Changing a nanobody against a Thermoproteaceae DNA-binding protein

The surface covered by the nanobody combined a largely hydrophobic patch of beta strands with two loop regions: the target's N-terminus and a stretch rich in prolines and cysteines. The target was a DNA-binding protein from Thermoproteaceae, or possibly one domain of it. Every structure here, and every verdict on whether a change helped or hurt binding, came from computation and was never checked by experiment.

Target sequence: MTLRYIAEGRLVGGRCTRCGGAFFPYSPICIHCGGEARPEEVPRSGVVLSYSVVHVSNGRFKTPYTVAIAKFGDFQLPGYVKEGPVDIGDEVVWEVGELEGDRWYYFRRLR

Starting nanobody: QVQLAESGGGLVQPGGSLRLSCSASGGISDFMYVGWYRQAPGKQRELVASIYLPPLDVTNYADSVKGRFTISRDNVEKRVYLEMNNLKPEDTAVYYCNAIRDMEGYWGQGTQVTVSS

Folding the sequences together gives this model.
């Protein structure tokens, strides 16, 4: 799976022109109020809000792996953490590359 | 053009349960985000629950429904469900499905949920 902006190496969310809310991924319809939203680039760096370490999968995926929810400016999004571990409050950047055979994004710890 | 359809609404007594279903023409499995929203008479539409980033399927819930509602994806039936337990009169609303695929977003027409004695 991939999205057009992600295929271009970009993370693009929405900014609602009616309520001002941010969301990810981009849609012309705001997920908060249904108003018109414009595309907005997700800032490159963010902060980990929460994470989980997954030890069990369908047997085809490398385990263990870490999934985090991180805040990049006003955008919150989940992502795979490449070369974990992370903790709450850690700084991360998003990157686009190969993830499980798809062109997709993941997080990488800065510190 | 994608059409979203909600089903499973109805009248139920307080404490009861309902399961809402959201489907899309052509299937729901390639939608990155699916959210359930509700709007009661005289109130603004509010997010109830959302699920996104398959296969991770990260969930989020409004505080008013945490512990009572569960959102899930079924890739075999190609639907997203909202299981509502321990329903209260304040849960009475029209419930809408919202789904995002790539740069496209869609709303359903809504399904009525009424919680009354």
């Amino acid at each position: 799976m991939t999205l057009r902006y992600i295929a271009e190496g970009r993370l693009v969310g929405g900014r609602c022109t009616r309520c001002g809310g941010a969301f990810f991924p981009y849609s012309p319809i705001c997920i908060h109020c249904g108003g018109e939203a414009r595309p907005e680039e997700v800032p490159r760096s963010g902060v980990v809000l929460s994470y989980s370490v997954v030890h069990v999968s369908n047997g085809r995926f490398k385990t263990p792996y870490t999934v985090a929810i991180a805040k990049f400016g006003d955008f919150q999004l989940p992502g795979y953490v490449k070369e974990g571990p992370v903790d709450i409050g850690d700084e991360v950047v998003w990157e686009v590359g190969e993830l499980e055979g798809d062109r997709w994004y993941y997080f990488r710890r800065l510190r | 053009q994608v059409q979203l359809a909600e089903s499973g609404g109805g009248l139920v007594q307080p404490g009861g349960s309902l399961r809402l279903s959201c489907s899309a023409s052509g299937g729901i499995s390639d939608f990155m985000y699916v959210g359930w929203y509700r709007q009661a008479p005289g109130k603004q539409r509010e997010l109830v629950a959302s699920i996104y980033l398959p296969p991770l399927d990260v969930t989020n819930y409004a505080d008013s429904v945490k512990g009572r509602f569960t959102i899930s994806r079924d890739n075999v039936e190609k639907r997203v469900y909202l299981e509502m337990n321990n329903l209260k009169p304040e849960d009475t609303a029209v419930y809408y499905c919202n789904a995002i695929r790539d740069m496209e977003g869609y709303w359903g027409q809504g399904t009525q949920v009424t919680v009354s004695s």

Residues are numbered sequentially along each chain, without an antibody numbering scheme. In the starting model, the binder's CDR2 lay across the strands near target V67, I69 and P78, while CDR1 reached target L3, P25 and I31. CDR3 ran along both loop regions, and the binder's framework residue Y37 hydrogen-bonded to the backbone of target I31. Each trial altered the current lead, initially this starting design, and was compared with it.

Trial 1. The CDR3 pair M103F/E104S ranked far lower than the starting design. Binder M103 had rested against target R4, Y5 and Y26, while binder E104 only grazed target S27 and P28. The variant could not be placed reliably on the target, so there were no new contacts to read. Either the stiffer ring or the loss of the acidic side chain could have been responsible, and the pair was dropped.

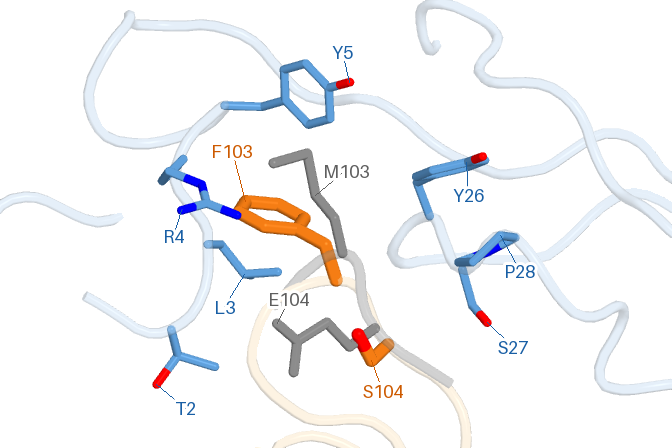
M103F/E104S near target R4, Y5, Y26, S27 and P28, with old side chains in gray, new ones in orange and target residues in blue. Throughout, dashed lines are the polar contacts of just the one model drawn; the description keeps to bonds found in a majority of the models.

Trial 2. L56F, in CDR2, was predicted to stabilize the complex and became the current lead. The leucine had touched only target V67, whereas the phenylalanine also reached target P78, G79, W104 and Y105. Next door, the backbone of binder P55 gained a hydrogen bond to target Y65, although binder L53 lost touch with target P78 and W104. Fuller coverage of the hydrophobic strands was a plausible source of the gain, and the new hydrogen bond may have contributed.

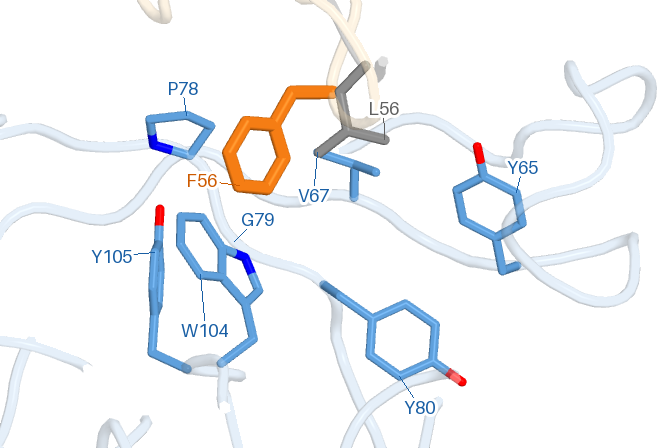
L56F among target Y65, V67, P78, G79, W104 and Y105.

Trial 3. D102G, in CDR3, was expected to hurt badly. The aspartate had leaned on target L3 and hydrogen-bonded to the backbone of target R4, and with glycine no dependable binding arrangement emerged. Glycine removes the side chain and frees the backbone, so it may have both released the target's N-terminus and loosened the binder's loop.

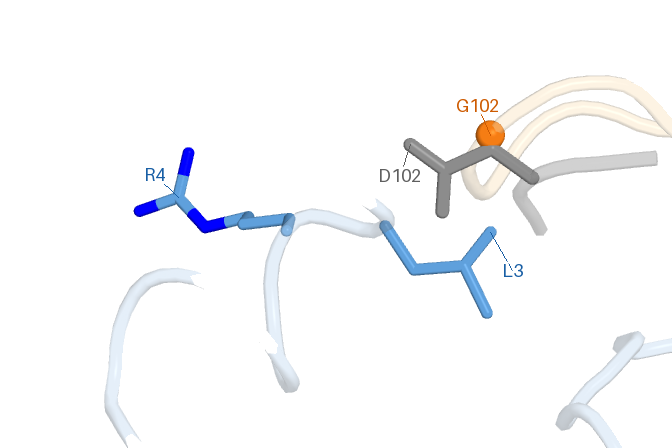
D102G beside target L3 and R4.

Trial 4. With G105R, also in CDR3, the design ranked much lower. Binder G105 had made a backbone hydrogen bond to target S27, and the variant's position on the target was uncertain. A glycine lets two chains approach closely, and a long, charged arginine probably could not fit where the binder passed this loop.

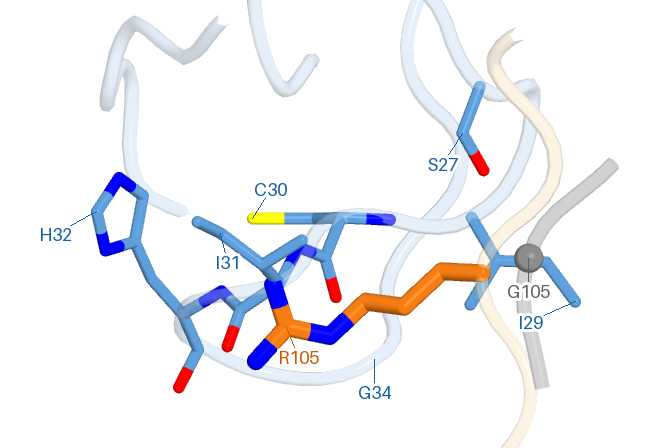
G105R, laid onto the earlier design's pose, near target S27, I29, C30 and I31.

Trial 5. Y52L/D102E, spanning CDR2 and CDR3, was predicted to destabilize the complex severely. Binder Y52 had contacted target P78 and hydrogen-bonded to the backbone of target F24, while binder D102 held target L3 and R4. No trustworthy model of the variant complex resulted. Leucine lacks the ring and hydroxyl, and glutamate carries the same charge as aspartate one carbon farther out, but this trial could not separate their effects.

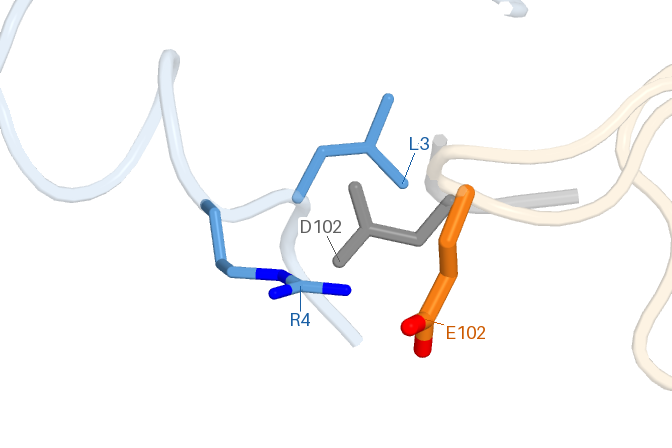
D102E, laid onto the earlier design's pose, beside target L3 and R4.

Trial 6. M32F/M103F ranked higher and was carried forward with L56F as the current lead. In CDR1, binder F32 kept the methionine's contacts with target F24 and P25, gave up target W104, and added target M1 and P78. In CDR3, binder F103 still lay against target R4, Y5 and Y26, and gained a backbone-to-backbone hydrogen bond with Y26. Binder Y52 lost its bond to target F24 but reached target I69. Rigid rings plausibly suited these aromatic and proline-rich surfaces, though neither change could be credited alone. The acceptance of F103 here cast suspicion on E104S in trial 1, albeit in a different background.

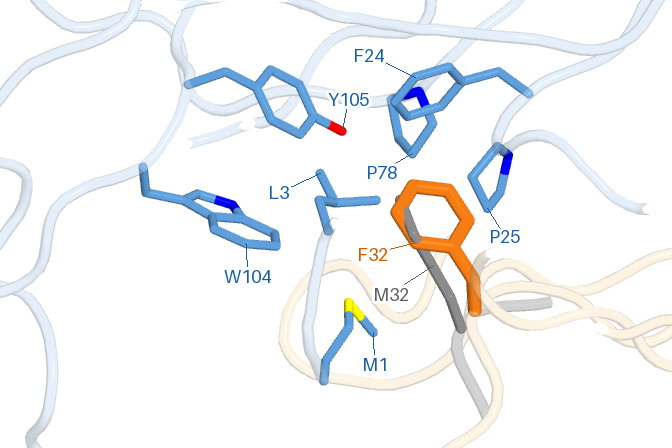
M32F among target M1, F24, P25, P78 and W104.

Trial 7. P55I/F103L ranked lower than the current lead. In CDR2, binder P55 had touched target M1 and Y80, with a backbone hydrogen bond to Y80, whereas the isoleucine met target F61 and W104 instead. Binder L103 kept the ring's three neighbors but lost the backbone bond to target Y26. The missing hydrogen bonds, or the loss of proline's rigidity, could have explained the decline, and neither change was kept.

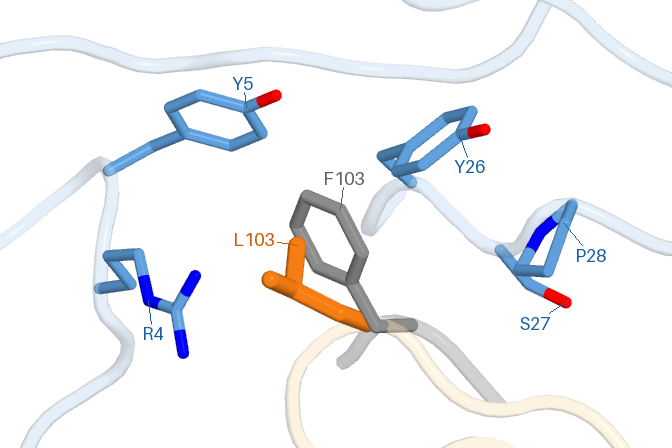
F103L beside target R4, Y5 and Y26.

Trial 8. Tried alone, Y52L was expected to hurt greatly. The binder's tyrosine had spanned target I69 and P78, and the leucine variant found no convincing position on the target. Hydrophobicity alone therefore seemed insufficient at this CDR2 site. This change might also have accounted for the result of trial 5, leaving the effect of D102E unknown.

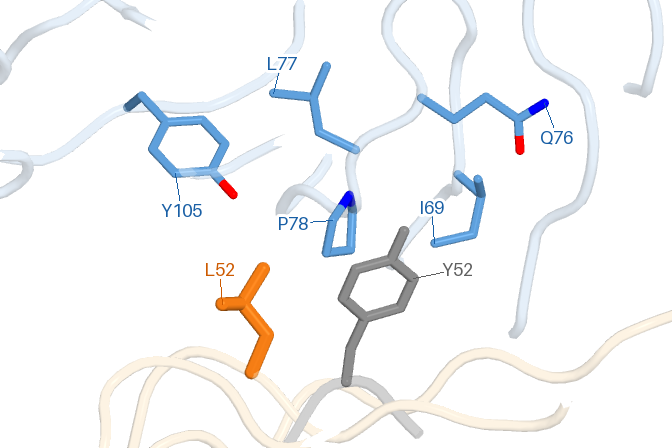
Y52L near target I69, Q76, L77 and P78.

Trial 9. Y52R ranked far lower, and the modelled complex was again unreliable. Arginine has ample length and can donate hydrogen bonds, but it would have brought a charge and a flexible chain to the nonpolar surface of target I69 and P78. That was probably a poor substitute for a flat ring.

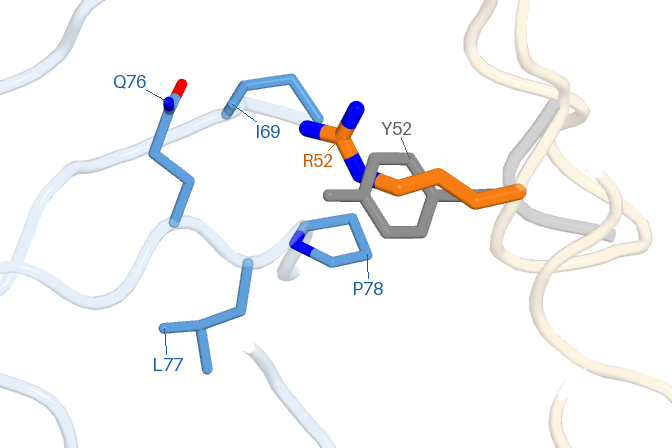
Y52R, laid onto the earlier design's pose, near target I69, Q76, L77 and P78.

Trial 10. A large destabilization was predicted for R101I, in CDR3. The arginine had only brushed target P25 and Y26, and the isoleucine made no lasting contact. Elsewhere, binder W107 lost its hydrogen bond to the backbone of target C30, and binder P55 moved from target M1 to F61. The direct contacts did not explain so large an effect, though the arginine may have supported the shape of CDR3.

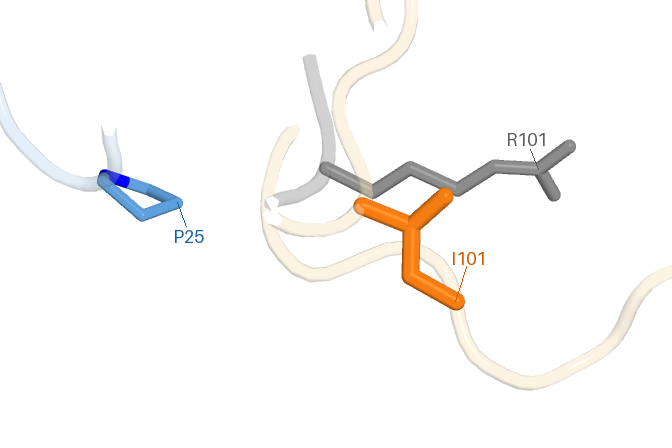
R101I near target P25.

Trial 11. F31S, in CDR1, ranked much lower. Binder F31 had made only glancing contact with target M1, and the serine stayed clear of the target. However, binder F32 exchanged target P78 for L3 and W104, and binder Y52 lost target I69 while regaining its bond to target F24. The ring at position 31 may thus have worked indirectly, by positioning the residues that formed the interface.

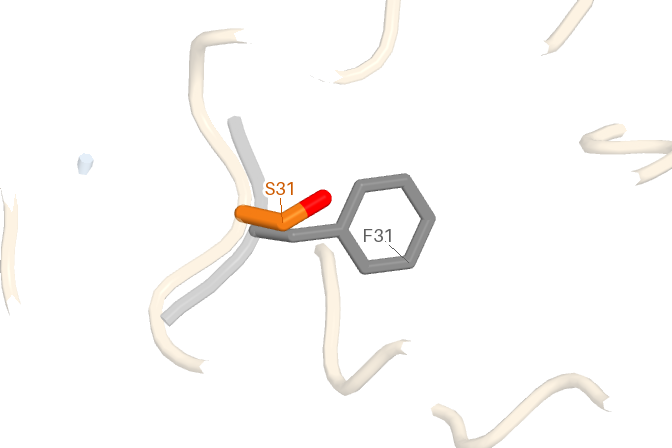
F31S, with no target residue close enough to be drawn.

Trial 12. Y52W was predicted to destabilize the complex strongly. Where the binder's tyrosine had bridged target I69 and P78, tryptophan left the docking unresolved. With smaller, charged and larger aromatic replacements all faring poorly, the site appeared to depend on tyrosine's particular size and shape, and perhaps its hydroxyl.

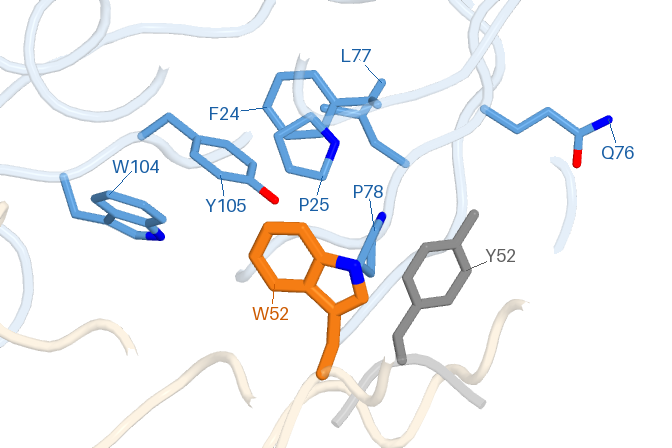
Y52W near target F24, P25, L77, P78 and Y105.

Trial 13. F32Y, in CDR1, was expected to hurt. The binder's tyrosine retained target M1, F24 and P25 and added a hydrogen bond to target Y105, but it lost target P78. Binder F56 also lost P78, and binder Y52 lost target I69. Accommodating the hydroxyl apparently disturbed more hydrophobic packing than one new hydrogen bond could repay.

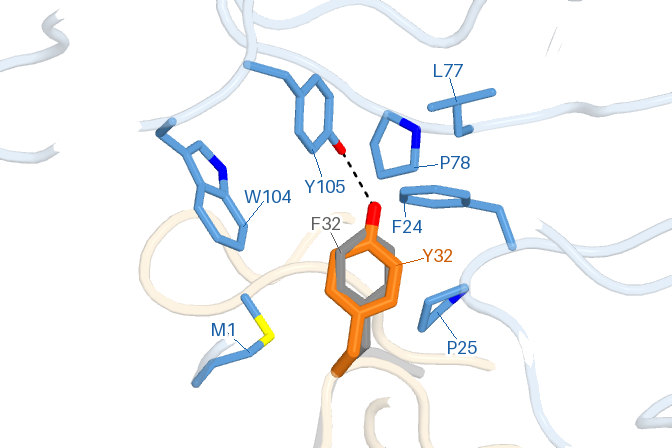
F32Y among target M1, F24, P25, P78 and Y105.

Trial 14. E104M/G105T, in CDR3, ranked far below the current lead. Binder E104 had sat at the edge of target Y26, S27 and P28, while the backbone of binder G105 bonded to target S27. The variant had no well-defined placement. Crowding by the branched threonine would have been consistent with trial 4, but losing the glutamate, as in trial 1, could also have mattered.

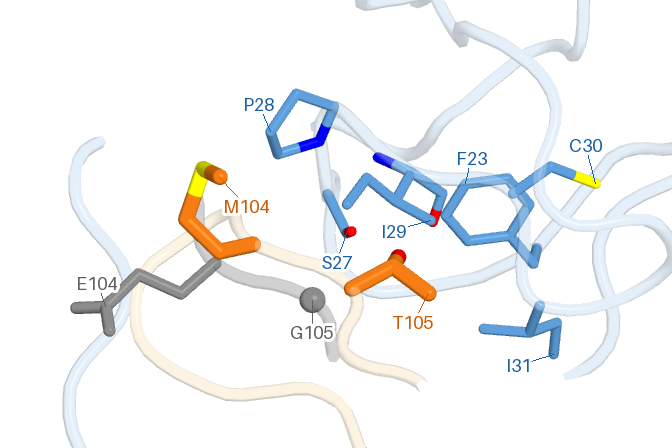
E104M/G105T, laid onto the earlier design's pose, near target S27, P28, I29 and I31.

Trial 15. S29D/F103L was expected to hurt considerably. Neither serine nor aspartate at binder position 29, in CDR1, held a contact with the target. Binder L103 kept target R4 and Y26, this time with the backbone hydrogen bond, but lost target Y5. These modest differences did not account for the size of the drop. Both pairs containing F103L had ranked lower, which suggested a preference for the ring without isolating it.

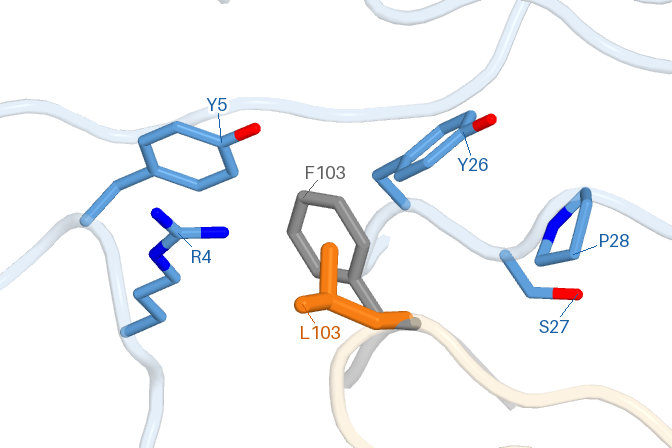
F103L near target R4, Y5, Y26 and S27.

Trial 16. F56N left the ranking essentially unchanged, and the current lead kept its phenylalanine. That CDR2 ring had covered target V67, P78, G79 and Y105, whereas the asparagine gave up those contacts and hydrogen-bonded to target Y65. A polar link apparently could stand in for the packing, at least in this background. The gain in trial 2 therefore did not mean that this position required an aromatic residue.

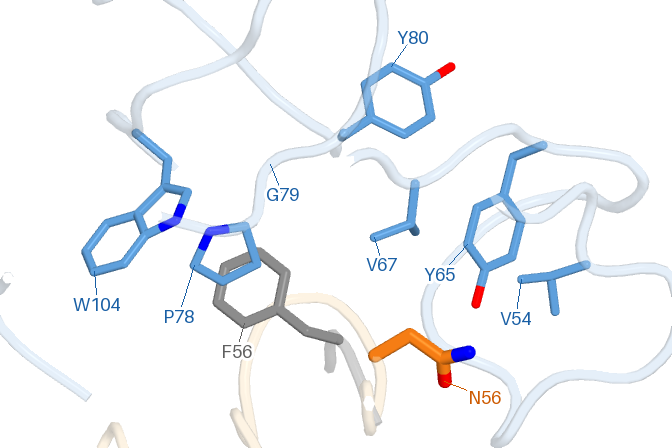
F56N near target Y65, V67, P78 and G79.

Trial 17. N98F, at the base of CDR3, ranked far lower. The asparagine had both touched target I31 and hydrogen-bonded to its backbone. The phenylalanine contacted target I29 and I31 but could not make that bond, and the nanobody settled in a different position, with binder F32 and P55 losing target M1 and binder Y52 losing target I69. A small polar anchor seemed more useful here than added hydrophobic bulk.

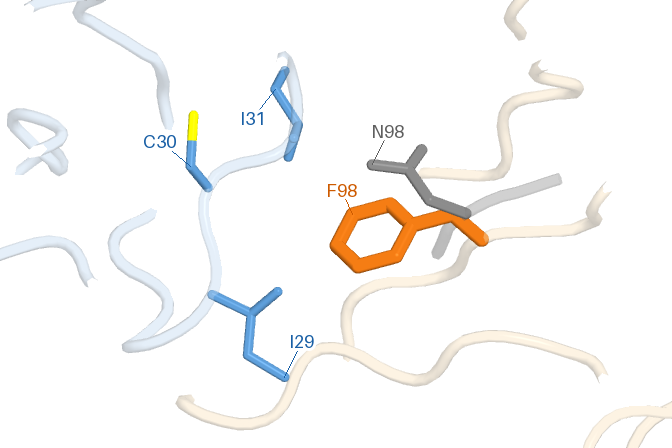
N98F beside target I29, C30 and I31.

Trial 18. F31I/V58I was predicted to destabilize the complex markedly. In CDR1, binder I31 lacked even the ring's faint contact with target M1, while in CDR2, binder I58 met target V67 and I69 just as valine had. The binder moved on the target, and its F103 lost the backbone bond to target Y26. Given trial 11, removing F31 was the likelier cause, although V58I was never tried alone.

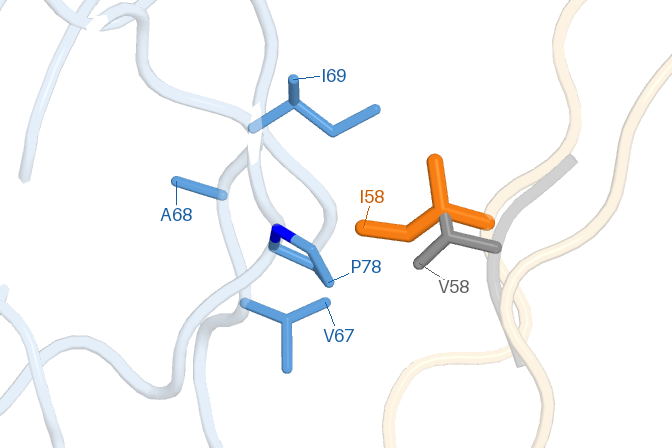
V58I beside target V67, I69 and P78.

The best design overall came from trial 6 and carried M32F/L56F/M103F. It ranked far higher than the starting nanobody, and its interface was predicted with confidence.

Final nanobody: QVQLAESGGGLVQPGGSLRLSCSASGGISDFFYVGWYRQAPGKQRELVASIYLPPFDVTNYADSVKGRFTISRDNVEKRVYLEMNNLKPEDTAVYYCNAIRDFEGYWGQGTQVTVSS

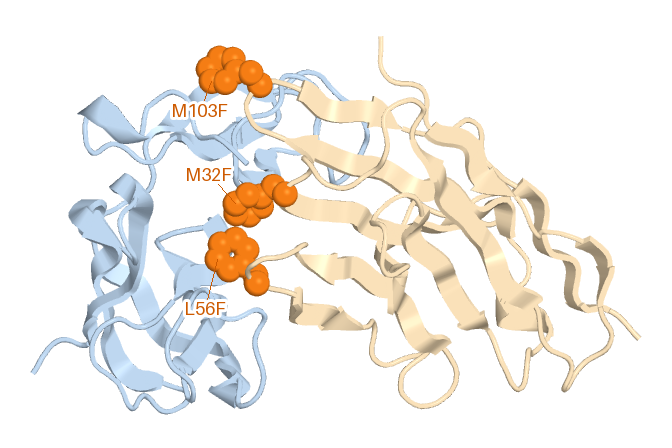
The whole final complex, with the target in pale blue, the binder in pale orange and the side chains that differ from the start as orange spheres.

Against this target, the predictions favored aromatic coverage of the hydrophobic surface. Binder F32 bridged target M1, F24, P25 and P78, and did better without a hydroxyl. Binder Y52, over target I69 and P78, tolerated none of the replacements tried. Position 56 accepted either phenylalanine on the strands or asparagine bonded to target Y65. Binder F103 lay against target R4, Y5 and Y26, although its contribution was never isolated.

Along the target's loops, the predictions favored small residues that bonded to the chain: binder N98 at the backbone of target I31, binder D102 at the backbone of target R4, and binder G105 close against target S27. The binder's framework residues Y37 and W107 added bonds to the backbones of target I31 and C30, but were never varied. The models argued against adding bulk at binder positions 98 and 105, stripping the side chain from position 102, or treating binder F31 and R101 as dispensable because they made so little contact with the target.